The target was a LysR family transcriptional regulator from Gammaproteobacteria, possibly represented here by a single domain. Its site was a mostly helical surface, bordered by a short stretch of strand and a loop, and the binder was a 121-residue nanobody. No binding was measured, and every structure and outcome described here is a computational prediction.

Target sequence: MKLNELLAFVTVVETGNITLAAERLNRVQSSISHRIRSLESSLDATLLDRKNDGCIPTEQGKILYEYALKMLNLADDCKHNITFQKDAD

Starting nanobody: QVQLQESGGGLVQPGGSLRLSCAASGRTSNALSASWFRQAPGKEREFVATASYRGGSKFYADSVQGRFTVSRDNAKNTVYLQMNSLKPEDTAVYYCAITILSGGVSLSFYWGQGTQVTVSS

A model of the two together, with the target as the first chain:
């Protein structure tokens, strides 16, 4: 499970489809799909359900989405603390 | 560079309603989503709801699905959480957050200070 895979997953959930997520992440759609599949493989889970007009999280995907937000927030906090340490020195 | 101010919290009886507001100042043009989280005493902060800035997606935690509605007003740069059929278990400090994609590789989080919601007889 990698941070770039979590970011791709969160972006797909929040935009509602893989094409919009790829646009927002400045990646091709196949790259986003690959990250989702790698994430699903590493968790042995199906995280997204492709229905009619979009891409919605499964029950396992809802669990991951909430944890993914926490993990990405912690990564952002870490980056800020390292950056402020550099500026202080 | 984005500052958030929550308002609308208060004391309400079970079954009541409240509308929380989160006013954003600063640049939100690259925002991905606006979200609500809550933290009850002695518990970890938990996800409540998300509204995307683009794509129109809304997503809710199971515990609030059908009772809470998240929305955005672009003209006022404000995010709302309409909370209906409130229960004592909804008692918490409610935080709003805006997420912004940075360089397509990371997500920056901007948090408000929180607003207290108390549901009690």
């Amino acid at each position: 499970m990698k941070l770039n895979e979590l970011l791709a997953f969160v972006t797909v959930v929040e935009t509602g489809n893989i094409t919009l997520a790829a646009e927002r992440l400045n990646r091709v759609q196949s790259s986003i799909s690959h990250r989702i599949r790698s994430l699903e493989s590493s968790l042995d889970a199906t995280l997204l359900d492709r229905k009619n007009d979009g891409c919605i999280p499964t029950e396992q995907g809802k669990i991951l989405y909430e944890y993914a937000l926490k993990m990405l927030n912690l990564a952002d906090d870490c980056k800020h603390n390292i950056t402020f340490q550099k500026d202080a020195d | 560079q984005v500052q958030l101010q929550e308002s609308g919290g208060g004391l309400v009886q079970p079954g009541g309603s409240l509308r929380l507001s989160c006013a954003a100042s600063g640049r939100t043009s690259n925002a991905l989503s606006a979200s609500w989280f809550r933290q009850a005493p002695g518990k970890e902060r938990e996800f409540v709801a998300t509204a995307s800035y683009r794509g129109g997606s809304k997503f809710y935690a199971d515990s609030v699905q059908g009772r809470f509605t998240v929305s955005r007003d672009n003209a006022k740069n404000t995010v709302y959480l309409q909370m209906n059929s409130l229960k004592p278990e909804d008692t918490a400090v409610y935080y709003c957050a805006i997420t912004i994609l940075s360089g397509g590789v990371s997500l920056s989080f901007y948090w408000g200070q929180g607003t207290q919601v108390t549901v009690s007889s």

Residues were numbered sequentially along each chain, without an antibody numbering scheme. Every swap was made in the nanobody and compared with the current lead, initially the starting design.

The first candidate combined p.Arg54Ile and p.Ile100Val. Arg54, in CDR2, formed a salt bridge with target Glu23 but lay against the like-charged Arg24, while Ile100, in CDR3, had no stable target contact. Modelled against the target, the variant showed essentially no change in affinity and was not retained. Ile54 still touched Arg24, but the salt bridge disappeared, as did a hydrogen bond from binder Ser57 to the target's Glu14 backbone. Relief of repulsion may have offset these losses.

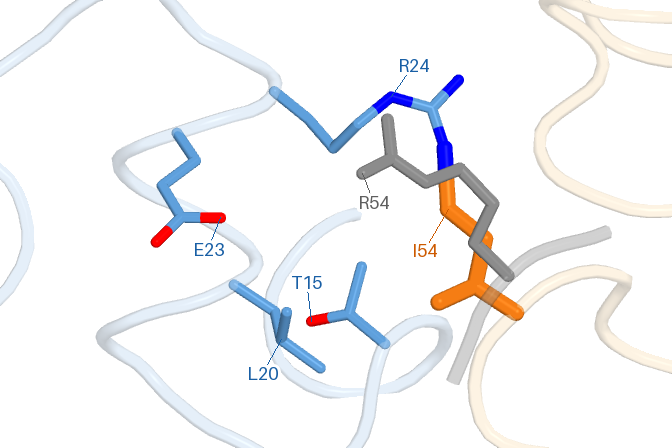
The p.Arg54Ile swap near target Glu23 and Arg24, with the old side chain gray, the new one orange and target residues blue. Dashes in these pictures mark polar contacts in a single prediction; the discussion ignores those that don't recur across predictions.

Next came p.Thr50Val with p.Ser108Pro. Thr50, in CDR2, hydrogen-bonded to target Tyr65, and Ser108, in CDR3, grazed target Asp76. Judged against the current lead, the pair conferred greatly diminished predicted binding. No reliable pose emerged. Valine lacks threonine's hydroxyl and proline constrains the backbone, so either could have been responsible.

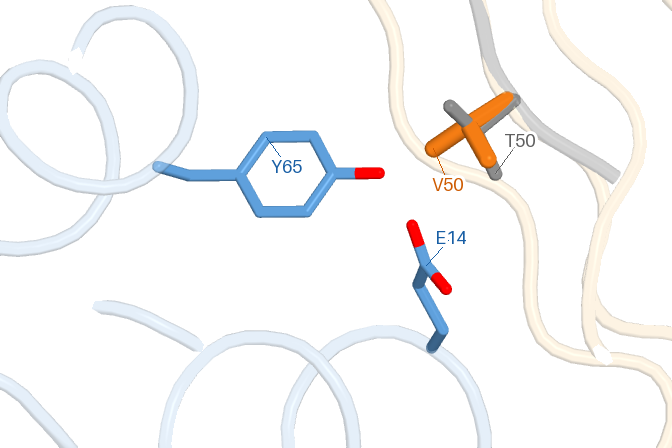
The p.Thr50Val swap, overlaid on the earlier pose, with target Glu14 and Tyr65.

The swap p.Thr50Ile altered the same partner of target Tyr65 on its own. For this variant, predicted binding deteriorated sharply, and the nanobody could not be placed with confidence. Like valine, isoleucine cannot form a side-chain hydrogen bond, which suggested that the hydroxyl mattered.

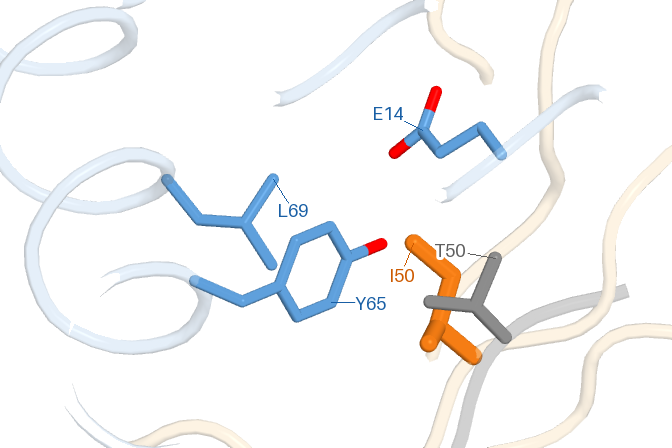
The p.Thr50Ile swap with target Glu14, Tyr65 and Leu69.

Another candidate joined p.Thr50Ile to p.Ala31Ile in CDR1, where Ala31 made a backbone hydrogen bond to target Arg24. Introduced into the current lead, these produced a large predicted loss in binding, again without a dependable pose. Because Ile50 alone had done the same, little could be learned about position 31.

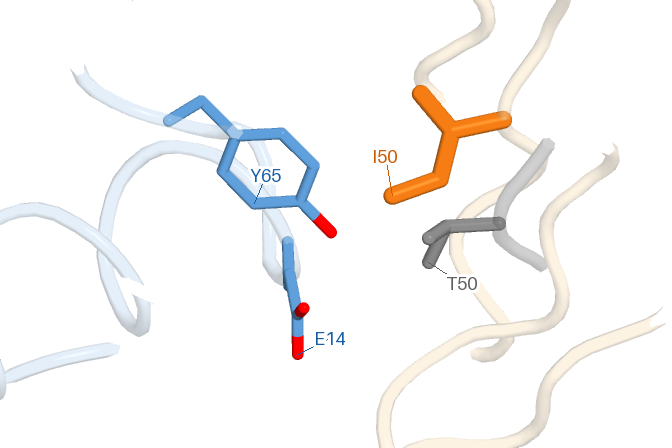
The p.Thr50Ile swap with target Glu14 and Tyr65.

In CDR3, p.Ser106Asn replaced a serine that brushed target Leu7 and Lys79. The variant showed a loss in computed affinity. Asn106 gained a hydrogen bond to Lys79, so the contacts did not explain the decline.

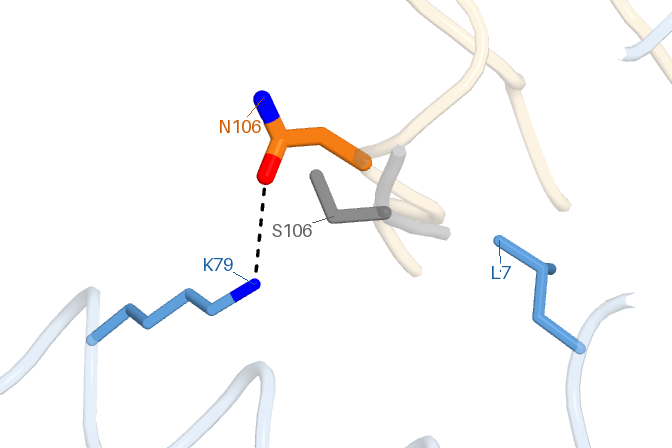
The p.Ser106Asn swap with target Leu7 and Lys79.

The CDR2 swap p.Ser52Arg changed a residue that rested against target Glu14 and hydrogen-bonded to its backbone. It conferred much weaker predicted binding than the current lead, and no convincing complex formed. Although arginine complements glutamate in charge, it was probably too large for this close approach.

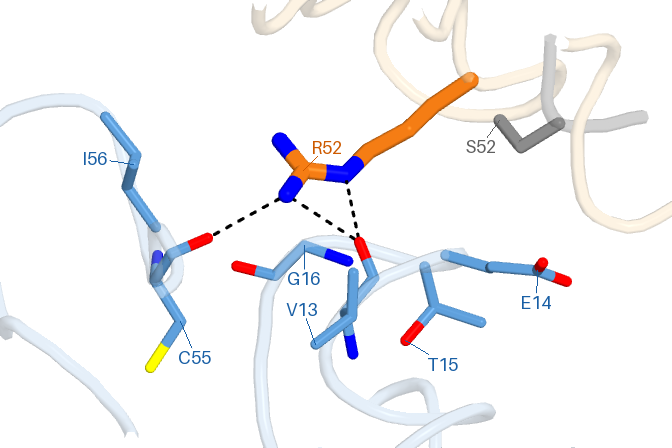
The p.Ser52Arg swap with target Val13, Glu14, Thr15 and Gly16.

Two leucines were shortened by p.Leu32Val and p.Leu107Val. Leu32, in CDR1, lay against target Thr11 and Glu14, and Leu107, in CDR3, against target Leu7. Modelled binding deteriorated severely, leaving the pose uncertain. Valine may have been too short at either position.

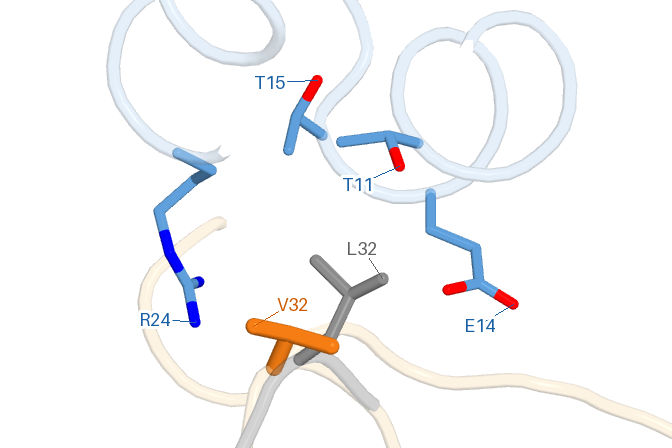
The p.Leu32Val swap, overlaid on the earlier pose, with target Thr11 and Glu14.

The leucine facing target Leu7 was then enlarged by p.Leu107Tyr. This produced a large loss in predicted binding. Tyr107 touched both Leu7 and Leu72 of the target and hydrogen-bonded to the Leu72 backbone. These added contacts did not account for the result, although the ring may have fitted poorly.

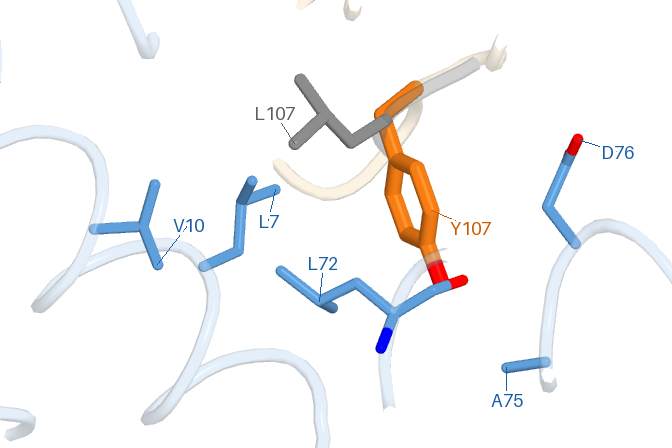
The p.Leu107Tyr swap with target Leu7, Leu72 and Asp76.

In CDR1, p.Asn30Ile replaced a residue with a backbone hydrogen bond to target Arg24. The variant lost modelled affinity. Ile30 only skimmed Arg24 and the bond was gone, perhaps because the branched side chain shifted the loop.

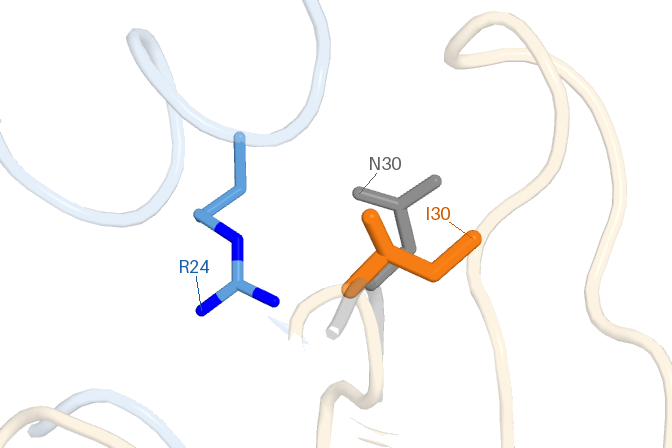
The p.Asn30Ile swap with target Arg24.

The following candidate carried p.Leu32Gln and p.Ala34Met, both in CDR1. Leu32 contacted target Thr11 and Glu14, whereas Ala34 had no lasting target contact. The pair conferred improved predicted binding and became the current lead. Gln32 hydrogen-bonded to Thr11, while Met34 still made no consistent contact. An amide plausibly suited this polar patch better than leucine, but an indirect effect of Met34 could not be excluded.

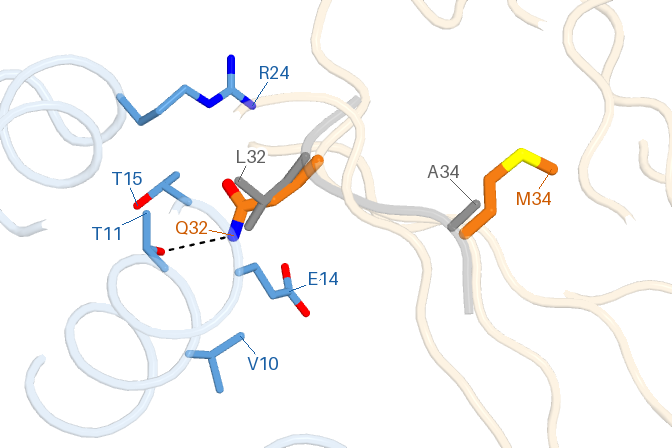
The p.Leu32Gln and p.Ala34Met swaps with target Thr11, Glu14 and Arg24.

Within CDR3, p.Gly103Val was paired with p.Phe109Asn. Gly103 lightly touched target Asn26, while Phe109 covered target Leu72, Asn73 and Asp76 and made a backbone hydrogen bond to the last. Predicted binding deteriorated steeply, with no trustworthy pose. Loss of the aromatic surface was a likely cause, though valine may also have restricted the loop.

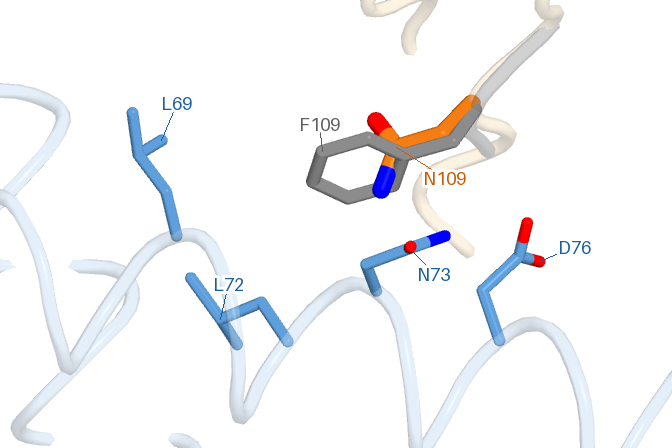
The p.Phe109Asn swap, overlaid on the earlier pose, with target Leu69, Leu72, Asn73 and Asp76.

The reversion p.Gln32Leu was combined with p.Arg54Ile. Gln32 bonded to target Thr11, and Arg54 lay against target Arg24, in this lead without its salt bridge. Together the swaps produced a loss in computed binding. Leu32 returned to touching Thr11 and Glu14 without a hydrogen bond, Ile54 touched Arg24, and binder Ser57 lost its bond to the Glu14 backbone. The two missing bonds may explain the decline.

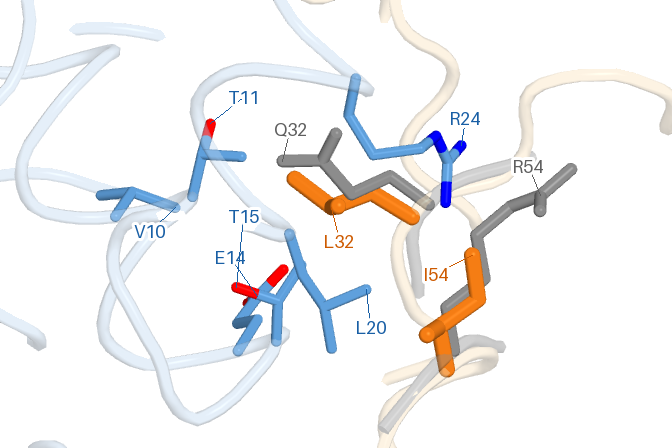
The p.Gln32Leu and p.Arg54Ile swaps with target Thr11, Glu14 and Arg24.

A further candidate contained p.Phe59Tyr and p.Ser108Asp. Phe59, in CDR2, sat against target Pro57, and Ser108 made glancing contact with target Asp76. The variant showed a large drop in predicted affinity, and its placement was unresolved. Asp108 might have repelled Asp76, or the tyrosine hydroxyl might have been poorly accommodated.

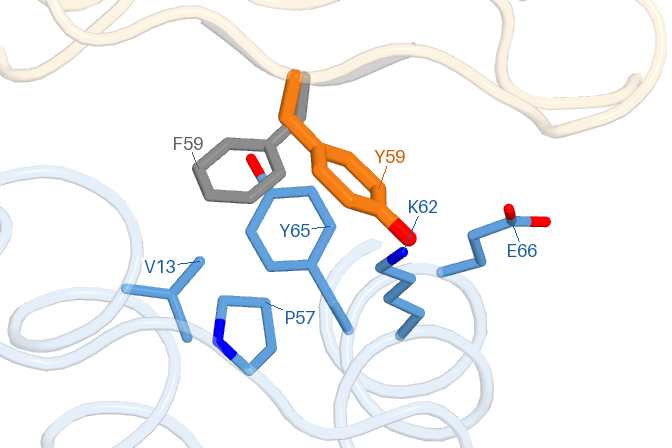
The p.Phe59Tyr swap, overlaid on the earlier pose, with target Val13, Pro57 and Tyr65.

The swaps p.Ala31Gly and p.Phe59Ala trimmed an alanine that now only brushed target Arg24 and the ring beside target Pro57. They conferred far poorer predicted binding, with no credible pose. Removing the ring probably sacrificed hydrophobic contact, while glycine could have loosened CDR1.

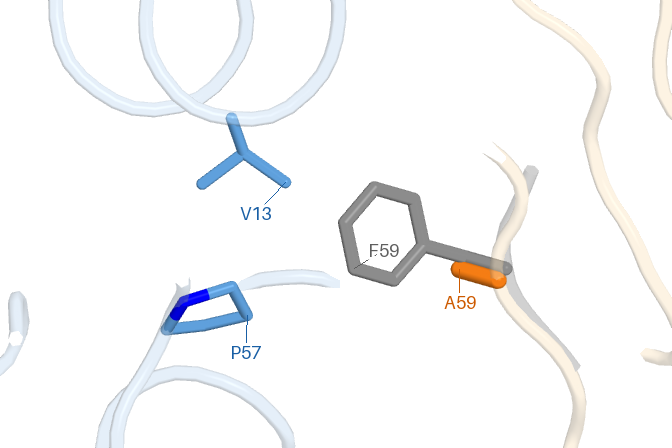
The p.Phe59Ala swap, overlaid on the earlier pose, with target Val13 and Pro57.

In CDR1, p.Ser33Asn altered a serine hydrogen-bonded to target Glu14. Computed binding deteriorated greatly, and the docking was uncertain. Asparagine can also donate hydrogen bonds, so the size and geometry of serine seemed to matter.

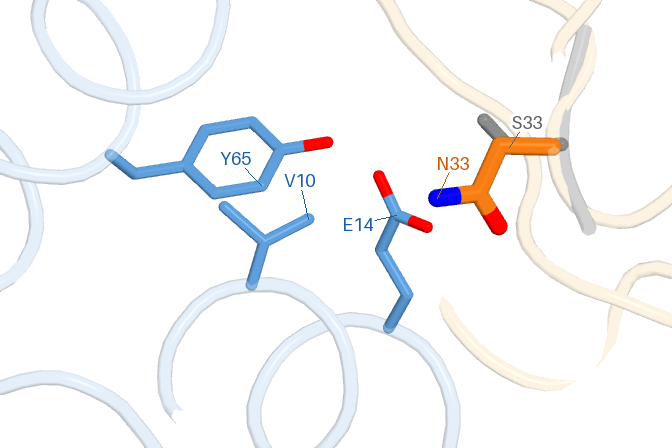
The p.Ser33Asn swap, overlaid on the earlier pose, with target Val10, Glu14 and Tyr65.

The swap p.Arg54Ile was then made alone, replacing the arginine beside target Arg24. It produced a gain in predicted binding and gave a new lead. Ile54 contacted target Thr15 and Arg24, presumably relieving repulsion with no salt bridge left to forfeit. Its earlier appearances had involved other swaps, and the only difference from the p.Gln32Leu candidate was at position 32, which supported glutamine over leucine there.

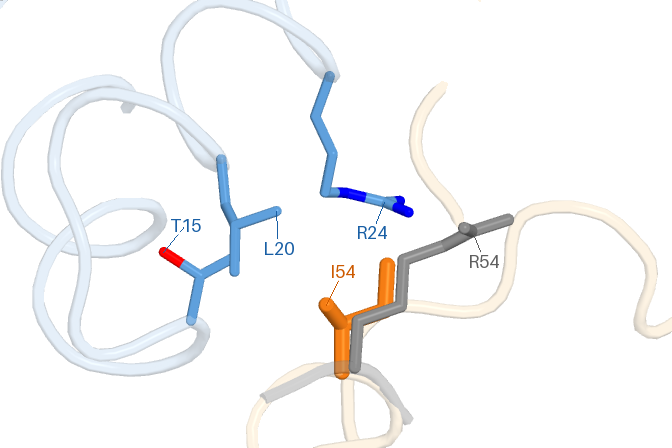
The p.Arg54Ile swap with target Thr15, Leu20 and Arg24.

Next, p.Phe59Met accompanied p.Ile100Val. Phe59 now touched target Val13 and Pro57, while Ile100 had no persistent contact. The variant gained modelled affinity and became the current lead. Met59 kept both contacts and also reached target Lys62 and Tyr65, binder Ile54 gained contact with target Glu14, and Val100 again made no stable contact. Flexible methionine may have fitted this surface better than a ring, though neither swap was tested alone.

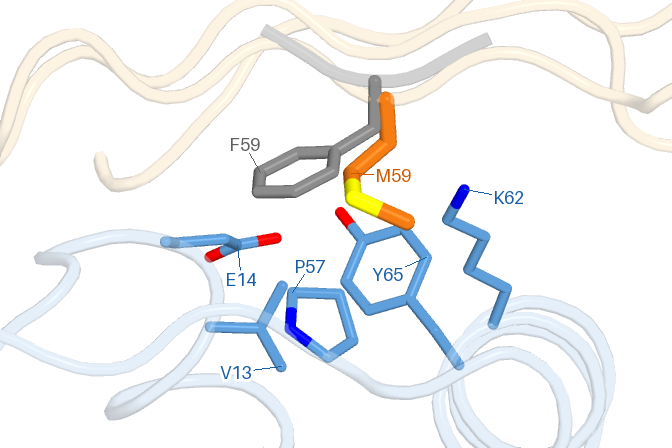
The p.Phe59Met swap with target Val13, Pro57, Lys62 and Tyr65.

Charges were introduced by p.Ser33Lys and p.Met59Glu. Ser33 bonded to target Glu14, and Met59 spanned target Val13, Pro57, Lys62 and Tyr65. The pair conferred drastically diminished predicted binding and yielded no reliable pose. Despite opposite charges nearby, lysine was probably too long, as the asparagine result suggested, and glutamate may have been too polar.

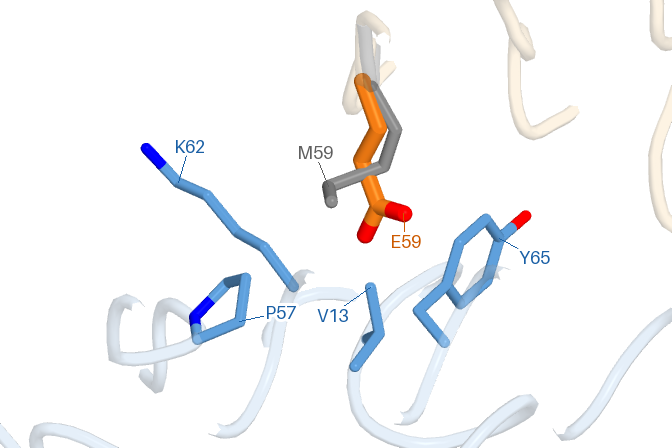
The p.Met59Glu swap, overlaid on the earlier pose, with target Val13, Pro57, Lys62 and Tyr65.

The best design overall carried p.Leu32Gln, p.Ala34Met, p.Arg54Ile, p.Phe59Met and p.Ile100Val. It was predicted to bind far better than the starting nanobody, with a confidently modelled interface.

Final nanobody: QVQLQESGGGLVQPGGSLRLSCAASGRTSNAQSMSWFRQAPGKEREFVATASYIGGSKMYADSVQGRFTVSRDNAKNTVYLQMNSLKPEDTAVYYCAITVLSGGVSLSFYWGQGTQVTVSS

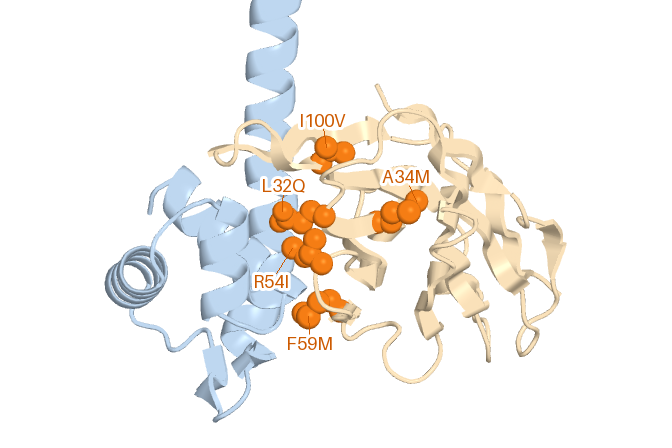
The final complex, with the target pale blue, the nanobody pale orange and side chains that differ from the start as orange spheres.

Overall, the predictions favored precise polar contacts around target Glu14 and Tyr65. Small hydroxyl side chains suited binder positions 33, 50 and 52, and binder Ser57 bonded to the target's Val13 and Glu14 backbone. Glutamine suited position 32, ultimately bonding to target Thr11, Glu14 and Arg24, while binder Asn30 held Arg24 through a backbone bond.

Around these, the models favored hydrophobic side chains: isoleucine at binder position 54 beside target Arg24, leucine at 107 against target Leu7 and, on evidence from paired swaps, methionine at 59 over target Val13 and Pro57 and phenylalanine at 109 over target Leu69 to Asp76. Binder Phe37, Phe47, Leu101 and Trp111 added contacts but were never varied. The predictions argued against enlarging the serines at 33 and 52, removing the hydroxyl at 50, placing isoleucine at 30 or leaving an unpaired positive charge beside target Arg24. As Asn106 and Tyr107 showed, an extra hydrogen bond did not by itself improve predicted binding.